# A minibinder for a putative quinol monooxygenase

The target is a putative quinol monooxygenase from Litorimonas.

Target sequence: MFMIIGQMTMAKEAMGSYAEDVQSLINDVVKEDGCEYYSLTVQDEEAGLISVTEIWSDEDALNVHLKQPWVQAFNEKYMSHLKSHSLKIYDGDYVRDF

Starting binder sequence: SEPARLFAKLDKLVEEGLESDDDDAVKAKFEAIAEEYKEKPGHVLFVAGNYAYWKTMKKKKKAAQ

Folding the sequences together gives this model.
């Protein structure tokens, strides 16, 4: 499984619209083939801090997702508001429920 | 918009890079775009993502041959 884990910071003025747009985005992303888990969560609105956790069945599923026109439109809207990012990608397998 | 123009430029570079036999030249073009946007973290993130995509698709294309 292709796992993306980390944080981003967004410009504070974009946080309100970002939070709303993310809810719409997640509703569609979780229906995509190969999406195992998808979360973009406002961790600290004042700091503009976003927690990122995504799990894709493989890198191809992630790449198909990133090329969807509606995903690209979302990224176009927020790209210039991104102040920093620290995202790591892990390749691993499901082991068990806790 | 400027973000849309970057995405179109990256899509084209990926497409052309898959047909190129000169991987070092393709890598250098991605690096030049990343340098152009070095002060814009969001832009650099998507340049890096498209470079990784090209590497993955190029590896798959070679394995299928």

All structures and binding outcomes here are computed predictions, and none has been measured.

## 1. F7K and P41H

In the binder's first helix, Phe7 lies against the target's Gln72, Asn75, Glu76 and Met79. In its third, Pro41 touches target Lys83 and makes a backbone hydrogen bond to His85. Given F7K and P41H, the model would expect greatly diminished binding. The candidate cannot be placed reliably on the target, and either replacement could be responsible.

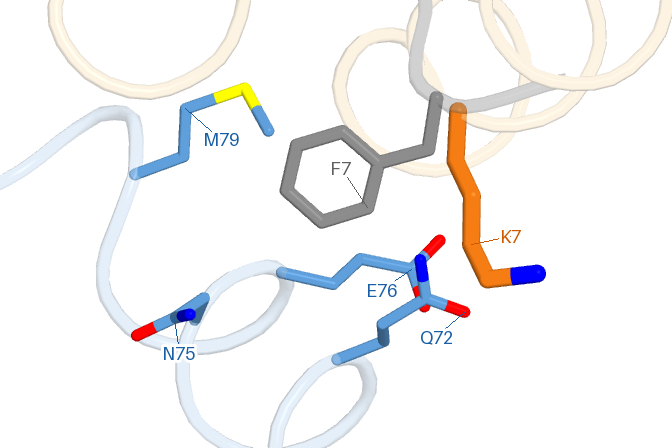
F7K beside target Gln72, Asn75, Glu76 and Met79, with the old side chain gray, the new one orange and the target's residues blue. Each close-up shows one of several predicted models, with close polar atoms joined by dashes; the text follows the consensus of the predictions, so the two can differ.

## 2. L45S

Binder Leu45, in the third helix, rests on His85 of a target strand. When L45S is introduced into the running best, predicted binding declines steeply. No dependable complex emerges. Serine is small and polar, so it probably cannot supply the nonpolar surface that leucine lays against the ring.

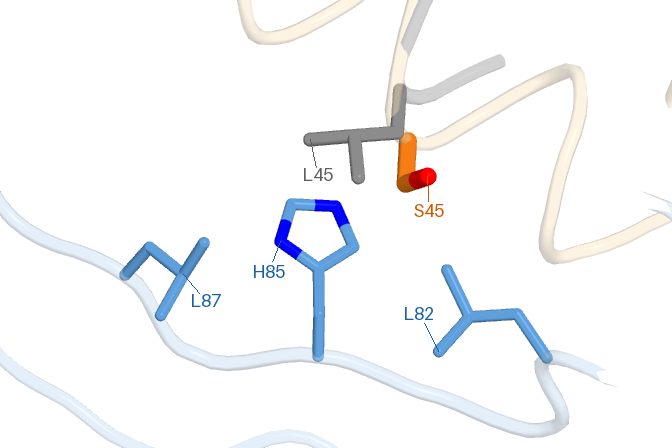
L45S with target Leu82, His85 and Leu87.

## 3. L6M, F46L and N50D

Binder Leu6 and Phe46 both touch target Met79, Phe46 also meets Asn75, and binder Asn50 hydrogen-bonds to target Lys67. After L6M, F46L and N50D, modelled binding deteriorates badly. The binder's position becomes uncertain. Losing the broad aromatic face at 46 may matter, but the three effects cannot be separated.

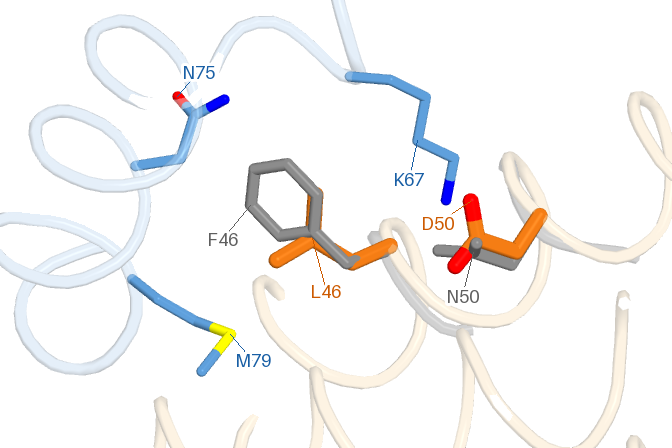
F46L and N50D, overlaid on the earlier design's pose, with target Lys67, Asn75 and Met79.

## 4. F7D and G42I

Binder Phe7 covers the helical patch around target Glu76, while Gly42 only grazes target Met79 and Leu82. The F7D and G42I variant's predicted engagement with the target fades sharply. The model finds no convincing arrangement. Aspartate could repel Glu76, and isoleucine could crowd a place where glycine has no side chain to accommodate.

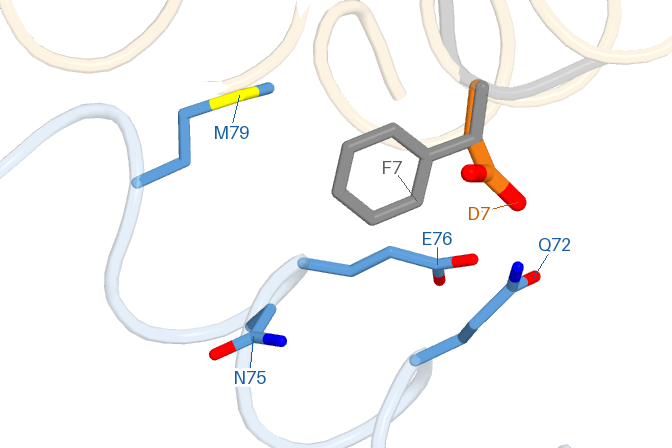
F7D, overlaid on the earlier design's pose, with target Gln72, Asn75, Glu76 and Met79.

## 5. L6V, Y37F and T56S

Binder Leu6 touches target Met79, Tyr37 in the second helix has no lasting target contact, and Thr56 lies against target Glu59 and hydrogen-bonds to it. For predicted binding, the combination of L6V, Y37F and T56S is beneficial, and this candidate becomes the running best.

Val6 still reaches Met79, and Phe37 stays out of the interface. Ser56 keeps the Glu59 contacts and adds a hydrogen bond to target Asn63. That bond may help, although no single replacement can be credited.

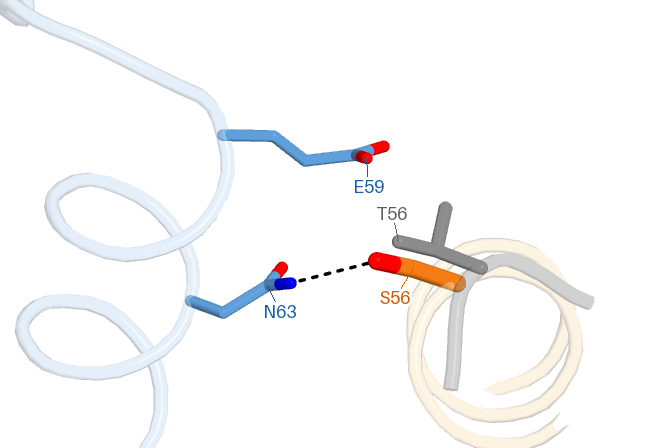
T56S with target Glu59 and Asn63.

## 6. F7K

Binder Phe7 now contacts target Asn75, Glu76 and Met79. F7K, when placed in the running best, shifts predicted binding very favorably and is carried forward.

Lys7 touches only Glu76. Its positive charge plausibly suits that acidic neighbor, though no salt bridge is modelled. Elsewhere, binder Phe46 gains target Gln72, Pro41 gains Ser84, and the Ala52 backbone bonds to Asn63, while a few contacts lapse, including the Ser56 bond to Glu59. The benefit may therefore come from a reseating of the binder. The contrast with candidate 1 points to P41H or the different background as the difficulty there.

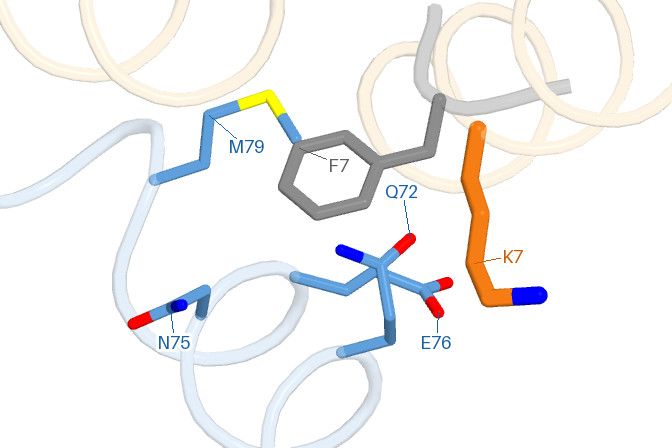
F7K with target Gln72, Asn75, Glu76 and Met79.

## 7. P3W

Binder Pro3, near the start of the first helix, touches target Met79. Given P3W, the model would expect much weaker binding. Trp3 reaches both Glu76 and Met79, but binder Val6, Lys7 and Phe46 lose Met79, Glu76 and Gln72, respectively. The large ring seems to displace its neighbors, and new contacts at binder positions 53 and 56 do not compensate.

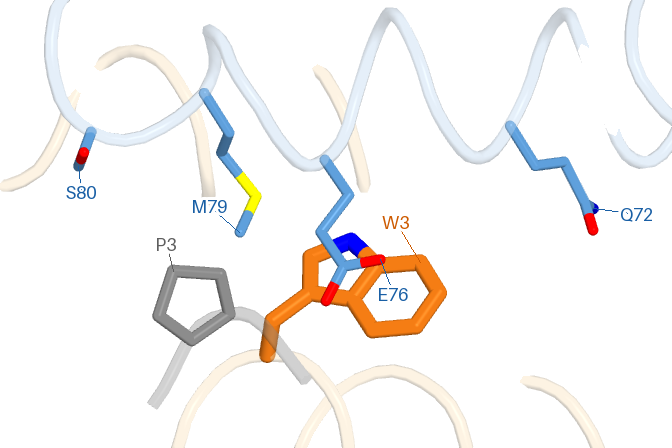
P3W with target Gln72, Glu76, Met79 and Ser80.

## 8. S56Y and K60F

Late in the third helix, binder Ser56 hydrogen-bonds to target Asp60 and Asn63, and binder Lys60 lies against that same aspartate. When S56Y and K60F enter the running best, predicted binding drops markedly.

Tyr56 spreads over Glu59, Asp60 and Asn63 but bonds only to Asp60, and Phe60 finds no steady partner. The Ala52 backbone bond to Asn63 also disappears. This acidic patch probably prefers a small hydroxyl group and a positive charge to two aromatic rings.

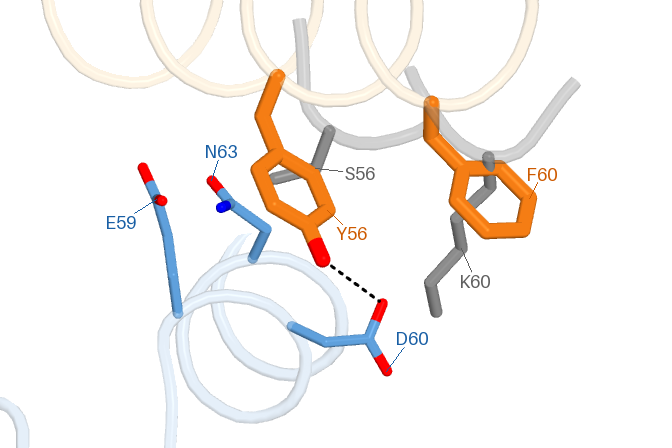
S56Y and K60F with target Glu59, Asp60 and Asn63.

## 9. P41L

Binder Pro41 sits against target Lys83 and Ser84, with a backbone hydrogen bond to His85. After P41L, computed binding deteriorates severely. The complex is too uncertain to yield contacts. Leucine may fit this strand poorly or fail to preserve the local shape that proline sets at the start of the third helix.

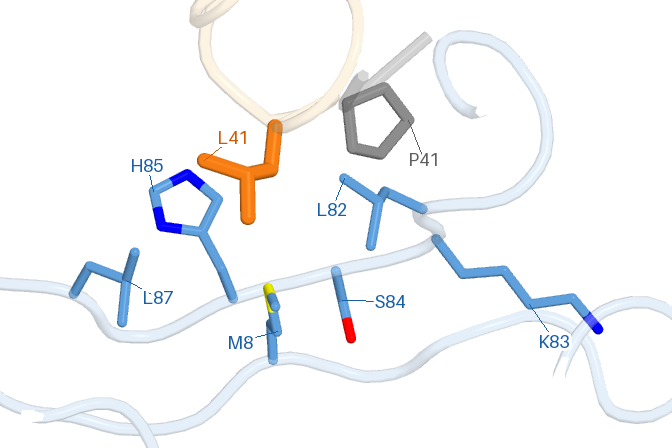
P41L with target Met8, Leu82, Lys83, Ser84, His85 and Leu87.

## 10. E39D and S56T

Binder Glu39 lies in a loop with no persistent target contact, while Ser56 bonds to target Asp60 and Asn63. The E39D and S56T variant's predicted engagement intensifies, making it the running best.

Asp39 also stays clear of the target. The restored Thr56 keeps both hydrogen bonds and adds packing against Asp60, plausibly through its methyl group. Binder Pro3, Asn50 and Ala52 gain packing on target Glu76, Lys67 and Asn63, respectively, while Val6 leaves Met79. Threonine may suit the reseated interface, but an indirect contribution from Asp39 remains possible.

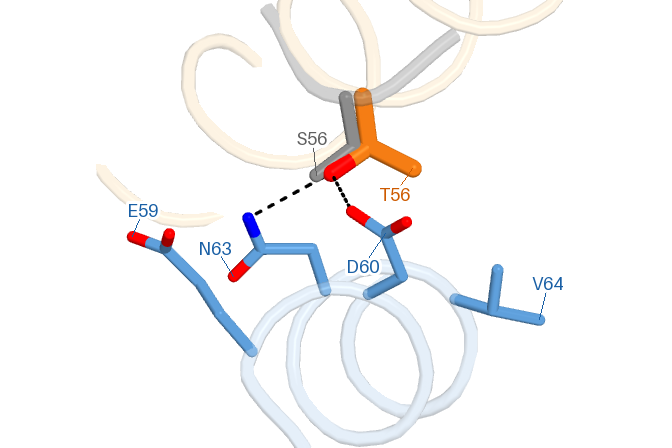
S56T with target Glu59, Asp60, Asn63 and Val64.

## 11. Y53I

Binder Tyr53, in the third helix, leans on target Val64 and Lys67. For predicted binding, Y53I is strongly detrimental. Ile53 trades Val64 for Leu66 and still touches Lys67, but that lysine loses its salt bridge to binder Asp11 and its hydrogen bond to Asn50. The tyrosine ring may hold Lys67 where these polar partners can reach it.

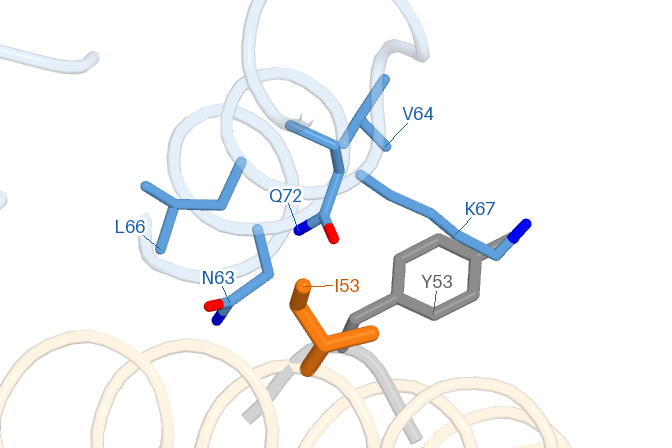
Y53I with target Asn63, Val64, Leu66, Lys67 and Gln72.

## 12. K7R and G42I

Binder Lys7 touches target Glu76, and Gly42 skims Met79 and Leu82. K7R and G42I, when placed in the running best, shift predicted binding very unfavorably. No trustworthy placement results. Arginine preserves the positive charge, and G42I also appears in candidate 4, so suspicion falls on bulk at 42, although that replacement is not tested alone.

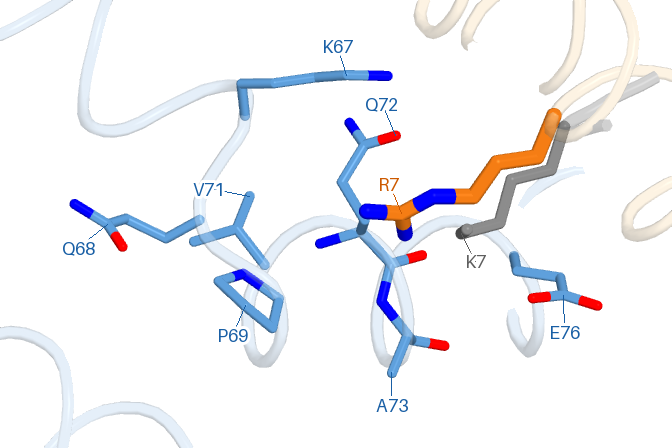
K7R, overlaid on the earlier design's pose, with target Lys67, Gln68, Pro69, Val71, Gln72, Ala73 and Glu76.

## 13. P41I, F46H and A52R

Binder Pro41 touches target Lys83 and Ser84, Phe46 spans Gln72, Asn75 and Met79, and Ala52 nestles against Asn63 with a backbone hydrogen bond. Given P41I, F46H and A52R, the model would expect far poorer binding. It cannot settle on a bound orientation. A more polar ring at 46 or a long side chain at 52 could each disturb a close fit.

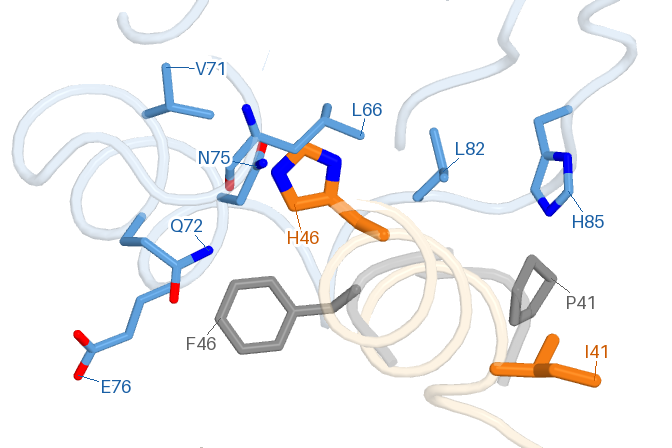
F46H and P41I, overlaid on the earlier design's pose, with target Leu66, Val71, Gln72, Asn75, Glu76, Leu82 and His85.

## 14. P41I and H43F

Binder Pro41 meets target Lys83 and Ser84, and nearby His43 lies on Met79 and Ser80. When P41I and H43F are introduced, predicted binding holds roughly steady, and the running best is retained.

Ile41 contacts Leu82, Lys83 and His85, while Phe43 keeps both of histidine's partners, suggesting that either flat ring can serve. Proline is thus replaceable in this pairing, which hints that F46H or A52R accounts for candidate 13. The contacts do not explain why isoleucine is tolerated here when leucine alone is not.

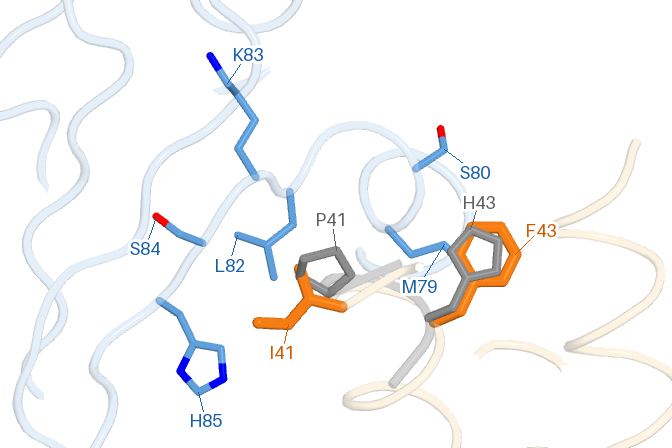
P41I and H43F with target Met79, Ser80, Leu82, Lys83, Ser84 and His85.

## 15. A4I

Binder Ala4, in the first helix, makes only glancing contact with target Glu76. After A4I, modelled binding deteriorates. Ile4 comes no closer to a firm contact, and Glu76 exchanges binder Pro3 for Phe46. The added nonpolar bulk appears to nudge the helix while offering little to a charged neighbor.

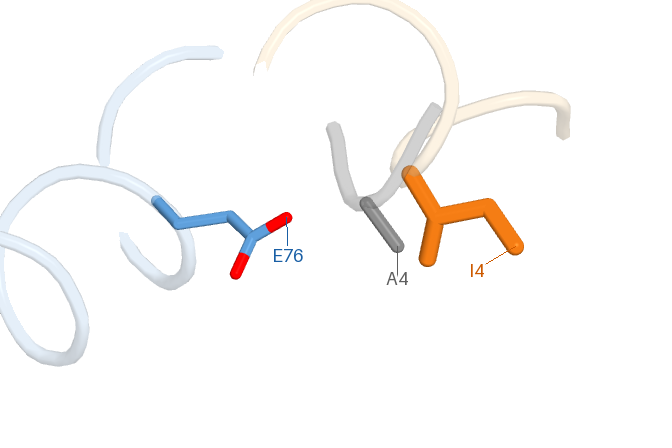
A4I with target Glu76.

## 16. N50Q

Binder Asn50 lies alongside target Lys67 and hydrogen-bonds to it. The N50Q variant's predicted engagement fades substantially. Gln50 bonds to target Gln72 instead, and binder Thr56 loses its bond to Asp60. The chemistry is unchanged, but one extra methylene apparently carries the amide away from its better partner.

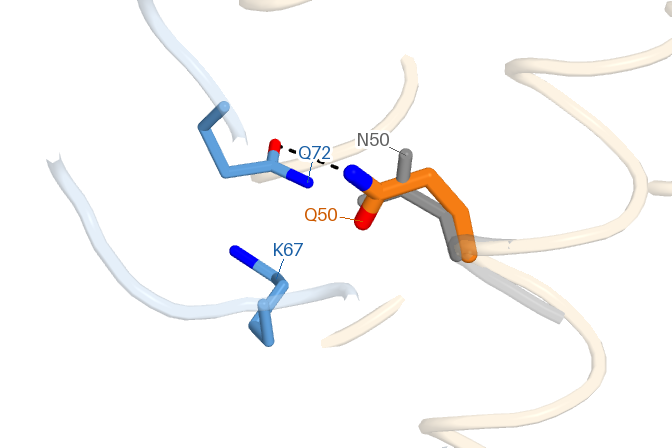
N50Q with target Lys67 and Gln72.

## 17. K7M, P41L and A52V

Binder Lys7 touches target Glu76, Pro41 touches Lys83 and Ser84, and Ala52 adjoins and bonds to Asn63. For predicted binding, the combination of K7M, P41L and A52V is highly detrimental. The binder has no well-defined position. P41L does similar harm alone in candidate 9, so the costs of removing the charge at 7 and enlarging 52 remain unknown.

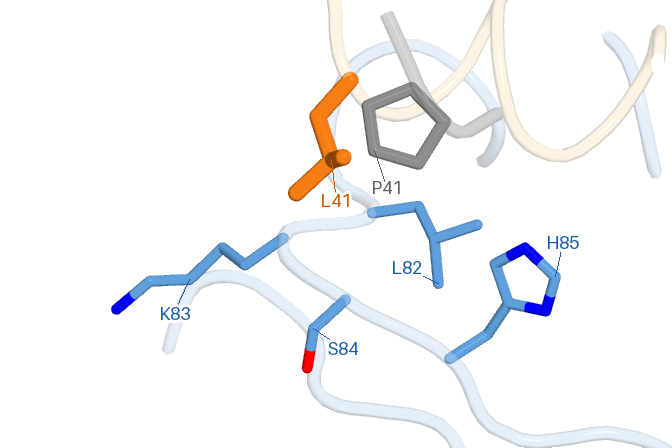
P41L with target Leu82, Lys83, Ser84 and His85.

## The resulting design

The best design overall is candidate 10, which differs from the start by L6V, F7K, Y37F and E39D. It is predicted to bind far better than the starting binder, with a confidently modelled interface.

Final sequence: SEPARVKAKLDKLVEEGLESDDDDAVKAKFEAIAEEFKDKPGHVLFVAGNYAYWKTMKKKKKAAQ

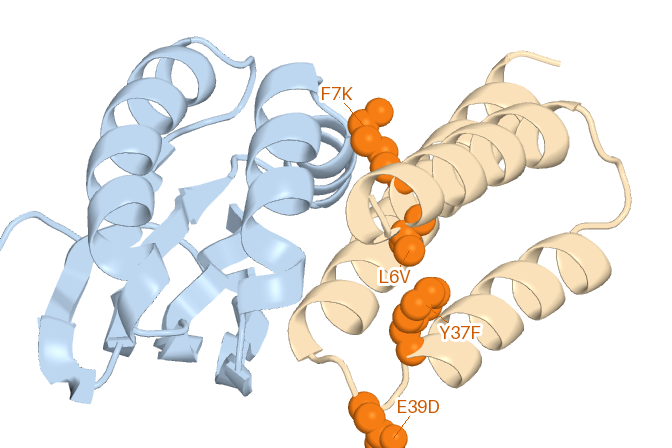
The final complex, with the target pale blue, the binder pale orange and the side chains that differ from the start as orange spheres.

## What the target asks of a binder

The predictions favor an interface carried mainly by the binder's third helix. Against the target strand from Lys83 to His85, they favor proline at binder position 41 and nonpolar leucine at 45, probably with glycine at 42. Around target Met79, they favor rings at 43 and 46 and compact residues at 3 and 4, with lysine at 7 facing Glu76.

Target Lys67 is best served by binder Asp11, Asn50 and Tyr53 together, which supply a charge, a short amide and an aromatic surface. Near target Asp60 and Asn63, the favored arrangement has alanine at 52, a small hydroxyl-bearing residue at 56, and lysines at 59 and 60, with Lys59 forming a salt bridge to the aspartate.

The clearest things to avoid are added bulk at 3 or 4, leucine at 41, serine at 45, a longer amide at 50 and isoleucine at 53. Bulk at 42 or 52, replacement of Phe46, and aromatic rings at 56 and 60 are also suspect, though each is seen only in combination with other replacements.